Editing an antibody Fv against an Rrf2 family regulator

The starting design is an antibody Fv modelled against a mostly helical surface near the C-terminus of its target, an Rrf2 family transcriptional regulator from Planctomycetota. All structures and binding effects here are computed from models, not measured.

Target: MIQRRGQDEMKISAKTEYGCVAMLELASQYGVGEPVRIRRIAERHRVPPRFLVQILLQLKGAGLVTSVRGAAGGYYLAKPPQEVSLGEVMEVVDGSFTGEGRSCSASPDSPAVKVLLQTWQEVGAVQRRMLDDISLADLARLVERAKLVERAEEQGE

Starting design: VH: EVQLVESGGGLVQPGGSLRLSCAASGFTFGLYQIHWVRQAPGKGLEWVAYIYASLNLKSYADSVKGRFTISADTSKNTAYLQMNSLRAEDTAVYYCAREMLNSNGAFGYWGQGTLVTVSS VL: DIQMTQSPSSLSASVGDRVTITCRASQSIGDELAWYQQKPGKAPKLLIYSASTLQSGVPSRFSGSRSGTDFTLTISSLQPEDFATYYCQQNYVGTDKFTFGQGTKVEIK

Predicted complex (target, then binder):
Amino acid sequence: MIQRRGQDEMKISAKTEYGCVAMLELASQYGVGEPVRIRRIAERHRVPPRFLVQILLQLKGAGLVTSVRGAAGGYYLAKPPQEVSLGEVMEVVDGSFTGEGRSCSASPDSPAVKVLLQTWQEVGAVQRRMLDDISLADLARLVERAKLVERAEEQGE
Amino acid sequence: EVQLVESGGGLVQPGGSLRLSCAASGFTFGLYQIHWVRQAPGKGLEWVAYIYASLNLKSYADSVKGRFTISADTSKNTAYLQMNSLRAEDTAVYYCAREMLNSNGAFGYWGQGTLVTVSS
Amino acid sequence: DIQMTQSPSSLSASVGDRVTITCRASQSIGDELAWYQQKPGKAPKLLIYSASTLQSGVPSRFSGSRSGTDFTLTISSLQPEDFATYYCQQNYVGTDKFTFGQGTKVEIK
Repeated sequence: MIQRRGQDEMKISAKTEYGCVAMLELASQYGVGEPVRIRRIAERHRVPPRFLVQILLQLKGAGLVTSVRGAAGGYYLAKPPQEVSLGEVMEVVDGSFTGEGRSCSASPDSPAVKVLLQTWQEVGAVQRRMLDDISLADLARLVERAKLVERAEEQGE
Repeated sequence: EVQLVESGGGLVQPGGSLRLSCAASGFTFGLYQIHWVRQAPGKGLEWVAYIYASLNLKSYADSVKGRFTISADTSKNTAYLQMNSLRAEDTAVYYCAREMLNSNGAFGYWGQGTLVTVSS
Repeated sequence: DIQMTQSPSSLSASVGDRVTITCRASQSIGDELAWYQQKPGKAPKLLIYSASTLQSGVPSRFSGSRSGTDFTLTISSLQPEDFATYYCQQNYVGTDKFTFGQGTKVEIK
């Protein structure tokens, strides 16, 4: 019998991590005017190219990124970073994260099972709401603040 | 509901020290920037410092750098401002504020302020 | 550091007047500017963020706009509760500092 872990614990797959990192890189370059190359994302963040290609295709299919062909091509966000939530990115890359897989083999008529399923659904909804409130713009700003602090510390502040 | 309550203000002599507290509730403390903003009597607002507790990120205004230290205790949902080598120009009401998500870091929530008077 | 030059420093107006307050940044900050209202003895209250977005619960007579590095807060028809001091603030991500304008006191005529 294969046991399913409960859905109260948030686990981030490597693919989901890579998707979020790729989207943050695209968000940090938003409005600079040049598409971001796959090679830059892969090298800067040490994301395996094979996963990155797959992830960017999923994100493009969901309307979160746009691609440009050719030697000067690459990817950029399809919408402003303020309009893309962390929850939205995670759902696109890993749909099971947000609600799939909450089947239960126990009797659906059991009062105990009904209470557990309702409780799990409510906890999951809180998690999703928190993730949906965090935009890529929020995270990109935090990354930039961290870089500024690191530079100040390196200069002997 | 988000609440911020400052405490620790009072009268202190020049060169003295004082520690302010900002007790926070209604949100996940370490996931938001907490700021100190001060206002001298009859004057405008001046940003003092911030902390992002989950990553221990901090920054200070030049006017207080080297004399003030911001810190946090996430188990108590409290930010602190340790003020050393106090000067008369540090006299102000000190506010605690929290950033608001998806606002370019605007200060959406404020405490009531605590008065610090530096006088001989 | 980024300076925020706010004008006027004070103004007198009557209920119903259109009031305009300006704030100029010493360099480009995009839309990363907020406006606050403060009444005597009280903490500031956020009115506008990201240059032009109205905070929840703020009356629609308040609006914000940007032209380059010039930012404007407008009150379309001044009400008795709007007599207060107003501050702009830059939140530009390229600096580790936050800067307020000097404030504009709006008084009853």

Numbering is sequential along each chain. Heavy CDR-H2 lies over target L142, A146 and V149, while CDR-H3 reaches target Q82, D133, S135, D138 and R141. Light E32 forms a salt bridge with target R141, and light CDR-L3 runs along target R141, E144, R145 and L148. This design is the first lead.

The first mutant combines heavy M to Q at position 100 with light D to N at position 96. M100 has no stable contact with the target, and D96 rests against target L148. This variant is predicted to bind more tightly than the current lead. Q100 still has no stable partner, and N96 keeps the L148 contact. Removing a charge beside a leucine may help, but the edits cannot be credited separately. Both carry forward.

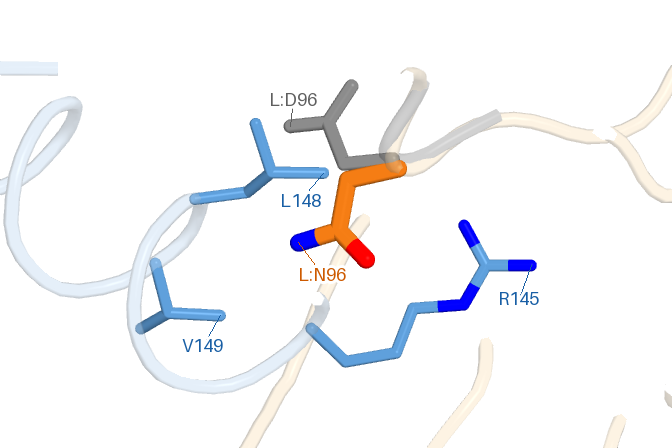
Light D to N at position 96 near target R145, L148 and V149, with the old side chain gray, the new one orange and target residues blue. Throughout, dashed lines are the polar contacts of just the one model drawn; the text goes by what most predictions agree on, which may be fewer bonds.

Next come heavy Y to F at position 52 and heavy L to G at position 101. Y52 leans on target L142, and L101 on target D133 and D138. The predicted change in binding is a large decrease. The complex cannot be modelled reliably. Glycine removes a contacting side chain and may loosen CDR-H3, though the lost tyrosine hydroxyl could also matter. Neither edit is kept.

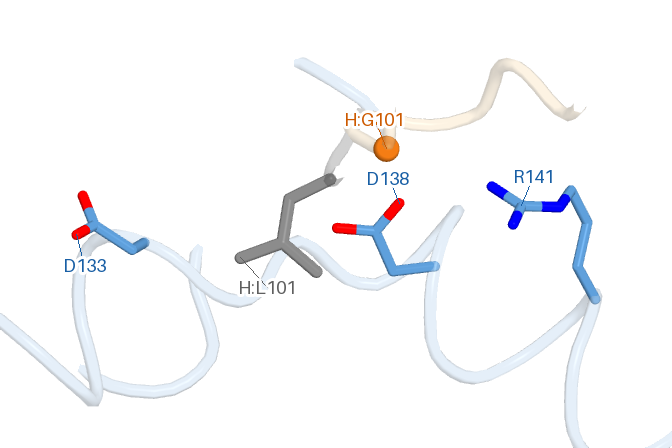
Heavy L to G at position 101, with target D133, D138 and R141.

Heavy T to I at position 28 changes a CDR-H1 residue that only grazes target M130. The complex is expected to form about as readily as with the current lead. I28 now nestles against M130, a reasonable hydrophobic pairing, but this outlying contact seems to add little. T28 stays.

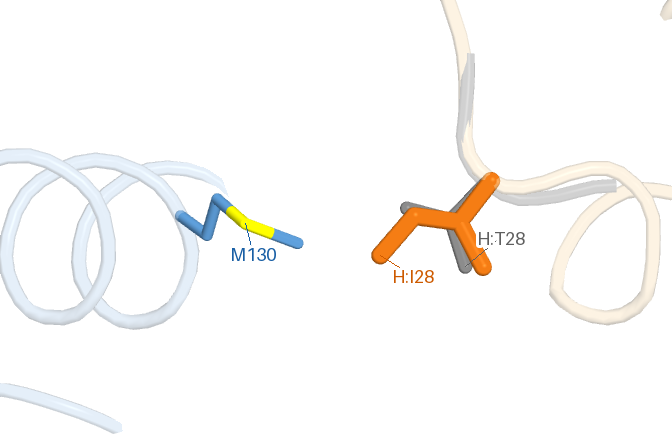
Heavy T to I at position 28, with target M130.

Another mutant pairs heavy L to Q at position 57 with heavy G to Q at position 105. L57 covers target A146 and V149, and G105 just brushes target R141. Its predicted binding is far weaker than the current lead's. No dependable binding geometry emerges. An amide may suit the hydrophobic patch poorly, or a side chain at 105 may crowd the loop. Both edits are dropped.

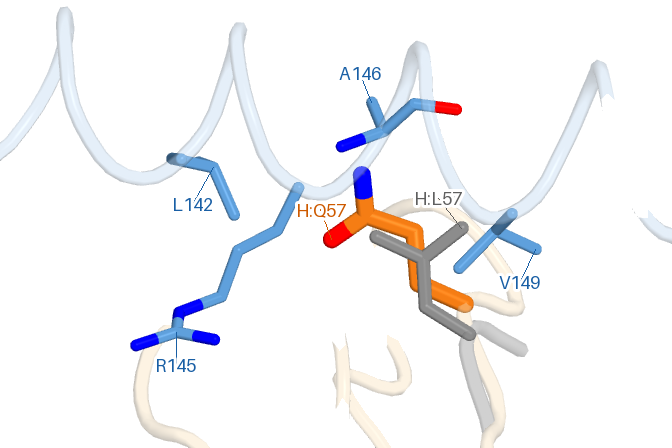
Heavy L to Q at position 57, with target L142, R145, A146 and V149.

Heavy L to Y at position 101 comes with light N to H at position 96. L101 touches target D133 and D138, and N96 touches target L148. The computed effect is a steep fall in binding. Y101 lies against I134 and D138, leaving D133, while H96 stays on L148. Either ring may fit awkwardly, but these contacts do not explain so large a loss. The lead is unchanged.

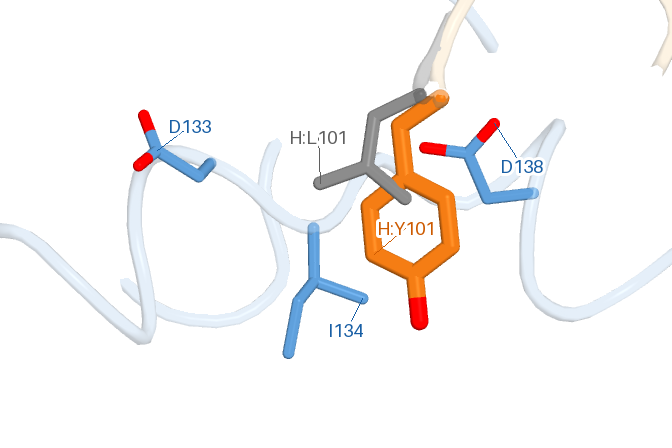
Heavy L to Y at position 101, with target D133, I134 and D138.

In the light chain, Y to D at position 92 joins F to Y at position 98. Both old residues meet target R145, Y92 through a backbone hydrogen bond and F98 by packing. With these edits, the complex is predicted to form much less readily. Its modelled arrangement is uncertain. Replacing a ring with a charge, or adding a hydroxyl beside R145, could disturb CDR-L3. Neither edit carries forward.

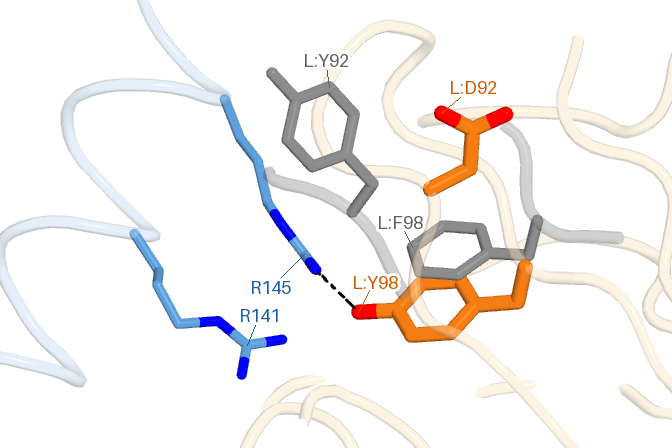
Light F to Y at position 98 and Y to D at position 92, with target R141 and R145.

The next mutant has heavy L to Y at position 57 and light G to A at position 94. L57 sits on target A146 and V149, and G94 skims target L148. It is expected to bind far more weakly than the current lead. Again there is no trustworthy model of the complex. Tyrosine may be too large for the patch, or CDR-L3 may need glycine's backbone freedom. Both are set aside.

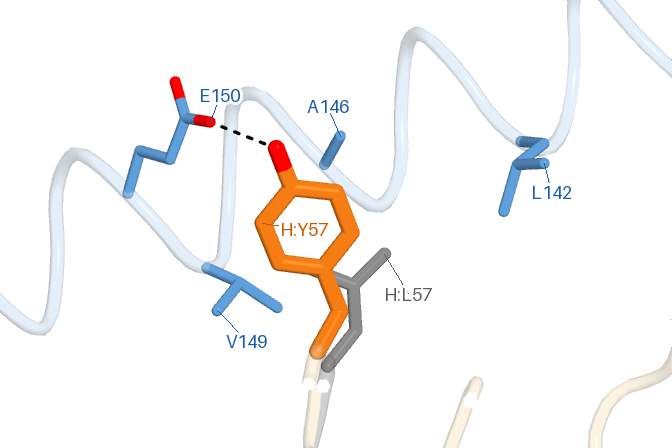
Heavy L to Y at position 57, with target L142, A146, V149 and E150.

Heavy T to I at position 28 returns, now with heavy Y to P at position 52. T28 grazes target M130, and Y52 rests on target L142. The predicted change is a large drop in binding. I28 and P52 both lie against those same partners. Target R145 loses its backbone hydrogen bonds with light Y92 and T95, and gains a hydrogen bond with heavy Q33, packing with heavy Y50 and a salt bridge with heavy E99. Since I28 alone is neutral, proline is the likelier cause, perhaps by distorting CDR-H2. The lead stands.

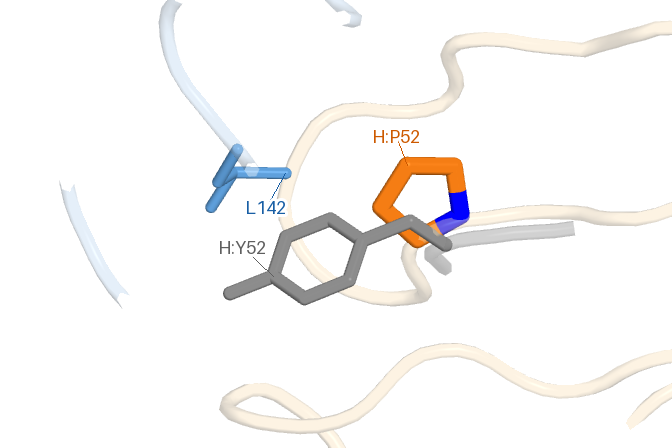
Heavy Y to P at position 52, with target L142.

Light N to R at position 96 replaces the amide that touches target L148. The complex is expected to form far less readily. No reliable placement of the binder is found. A long, positive side chain may fit poorly beside L148 and be repelled by nearby target R145. N96 stays.

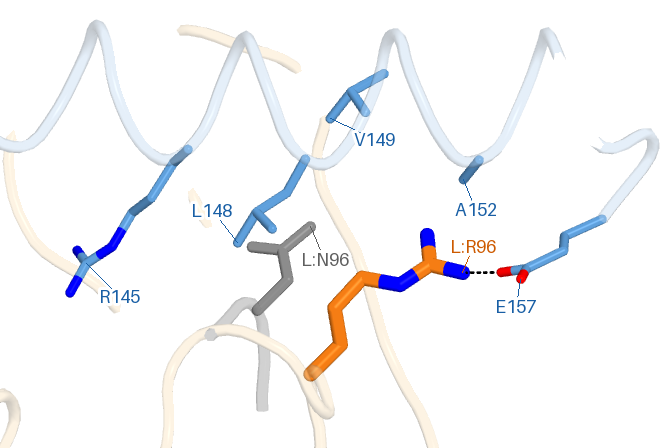
Light N to R at position 96, with target R145, L148, V149, A152 and E157.

Heavy N to R at position 104 is combined with light F to Y at position 98. N104 makes a backbone hydrogen bond with target R141, and F98 lies against target R145. This variant is predicted to bind much more weakly than the current lead. Y98 hydrogen bonds to R145, but R104 loses the R141 bond and only brushes Q82 and R141. Repulsion between arginines is plausible, although Y98 appears in both this and an earlier unfavorable pair. Neither is kept.

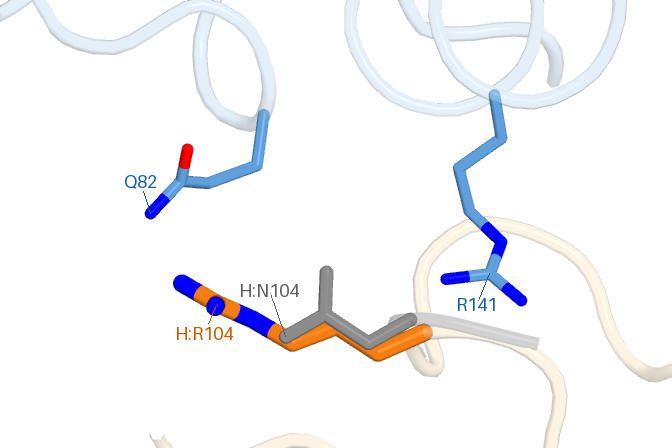
Heavy N to R at position 104, with target Q82 and R141.

Light Y to W at position 92 alters a residue with a backbone hydrogen bond to target R145. The computed change in binding is negligible. W92 makes only glancing contact with R141 and R145, suggesting that the bond is dispensable and another aromatic ring will serve. Y92 stays.

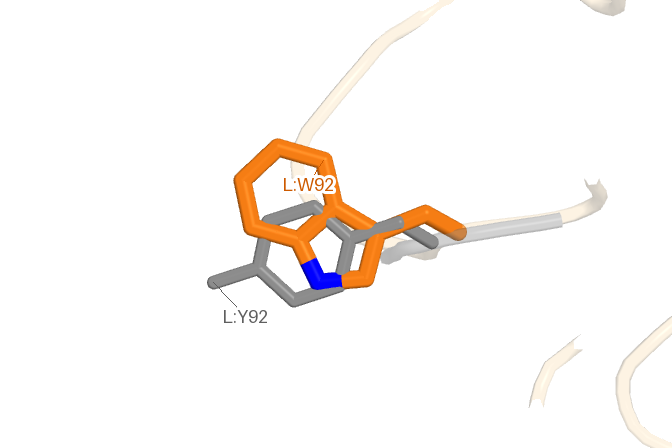
Light Y to W at position 92, with no target residue near enough to draw.

Heavy L to R at position 101 changes the leucine lying against target D133 and D138. The complex is predicted to form more readily than with the current lead. R101 makes a salt bridge with D133, and a positive charge probably suits this acidic spot better than a hydrocarbon. Heavy E99 also gains a salt bridge with target R145, while light Y92 and T95 lose their bonds to it. The proline mutant shares that shift, so it is unlikely to explain the gain alone. R101 carries forward.

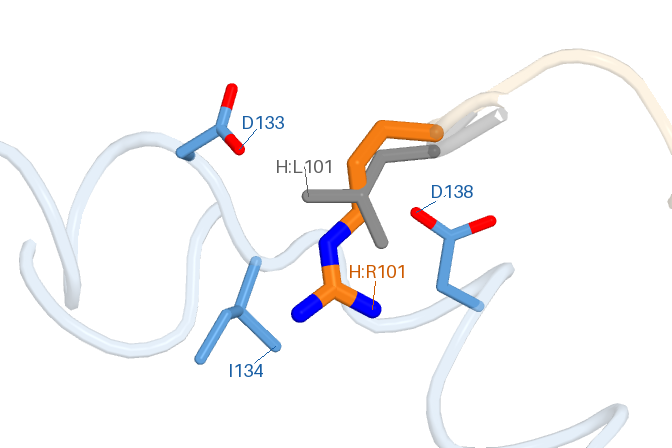
Heavy L to R at position 101, with target D133, I134 and D138.

Heavy Y to H at position 52 swaps the ring that rests on target L142. This variant is expected to bind about as well as the current lead. H52 keeps that contact, and heavy R101 adds packing against target D133. A smaller flat ring apparently covers L142 adequately. Y52 stays.

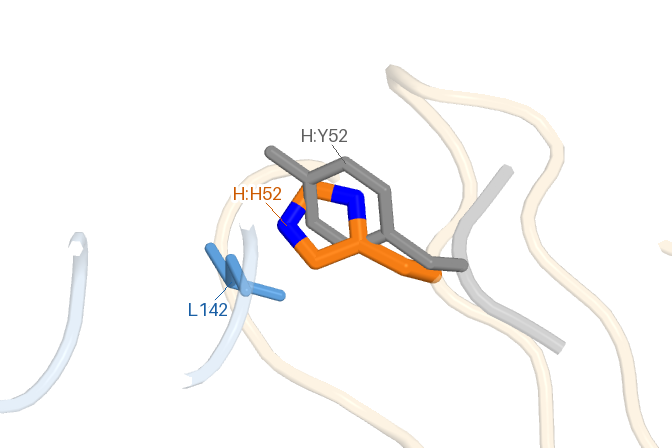
Heavy Y to H at position 52, with target L142.

Heavy K to V at position 58 changes a residue at the fringe of target V149. The predicted effect on binding is essentially none. V58 remains just as marginal, which probably explains the indifference. K58 stays.

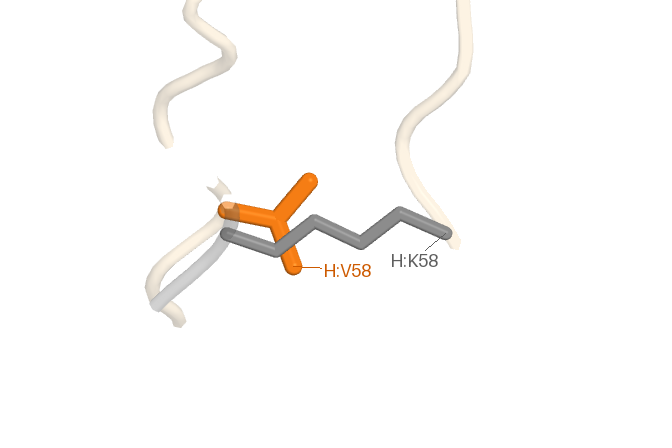
Heavy K to V at position 58, with no target residue near enough to draw.

The best design overall carries heavy Q100, heavy R101 and light N96. Its interface is modelled with confidence, and its predicted binding is far better than the starting design's.

Final design: VH: EVQLVESGGGLVQPGGSLRLSCAASGFTFGLYQIHWVRQAPGKGLEWVAYIYASLNLKSYADSVKGRFTISADTSKNTAYLQMNSLRAEDTAVYYCAREQRNSNGAFGYWGQGTLVTVSS VL: DIQMTQSPSSLSASVGDRVTITCRASQSIGDELAWYQQKPGKAPKLLIYSASTLQSGVPSRFSGSRSGTDFTLTISSLQPEDFATYYCQQNYVGTNKFTFGQGTKVEIK

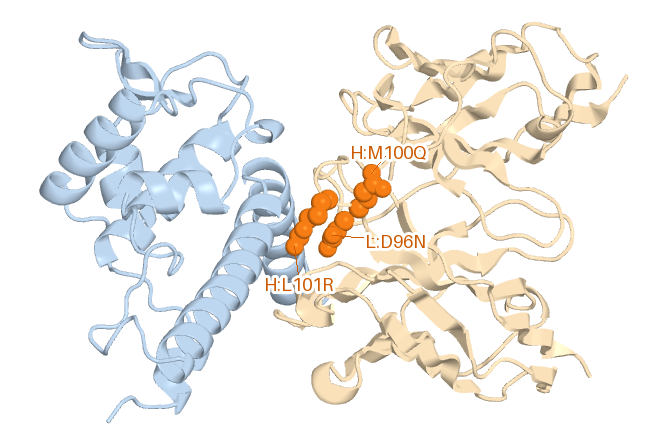
The whole final complex, with the target pale blue, the binder pale orange and side chains that differ from the start as orange spheres.

Against this target, the predictions favor complementary charges: heavy R101 opposite target D133, with light E32 and heavy E99 opposite target R141 and R145. Heavy N102 supplies hydrogen bonds to target Q82, S135 and D138, while heavy N104 and light N91 make backbone hydrogen bonds with target R141. The favored packing comes from a ring at heavy 52 on target L142, heavy L57 on target A146 and V149, light V93 on target R141 and E144, and light F98 on target R145. A small neutral amide at light 96 appears to suit target L148.

The predictions argue against arginine at light 96 and probably proline at heavy 52. Changes at heavy 57, 104 and 105 or light 94 and 98, glycine or tyrosine at heavy 101, and aspartate at light 92 also look risky, though that evidence comes only from paired edits. Hydrophobic edits at heavy 28 and 58 bring no predicted gain.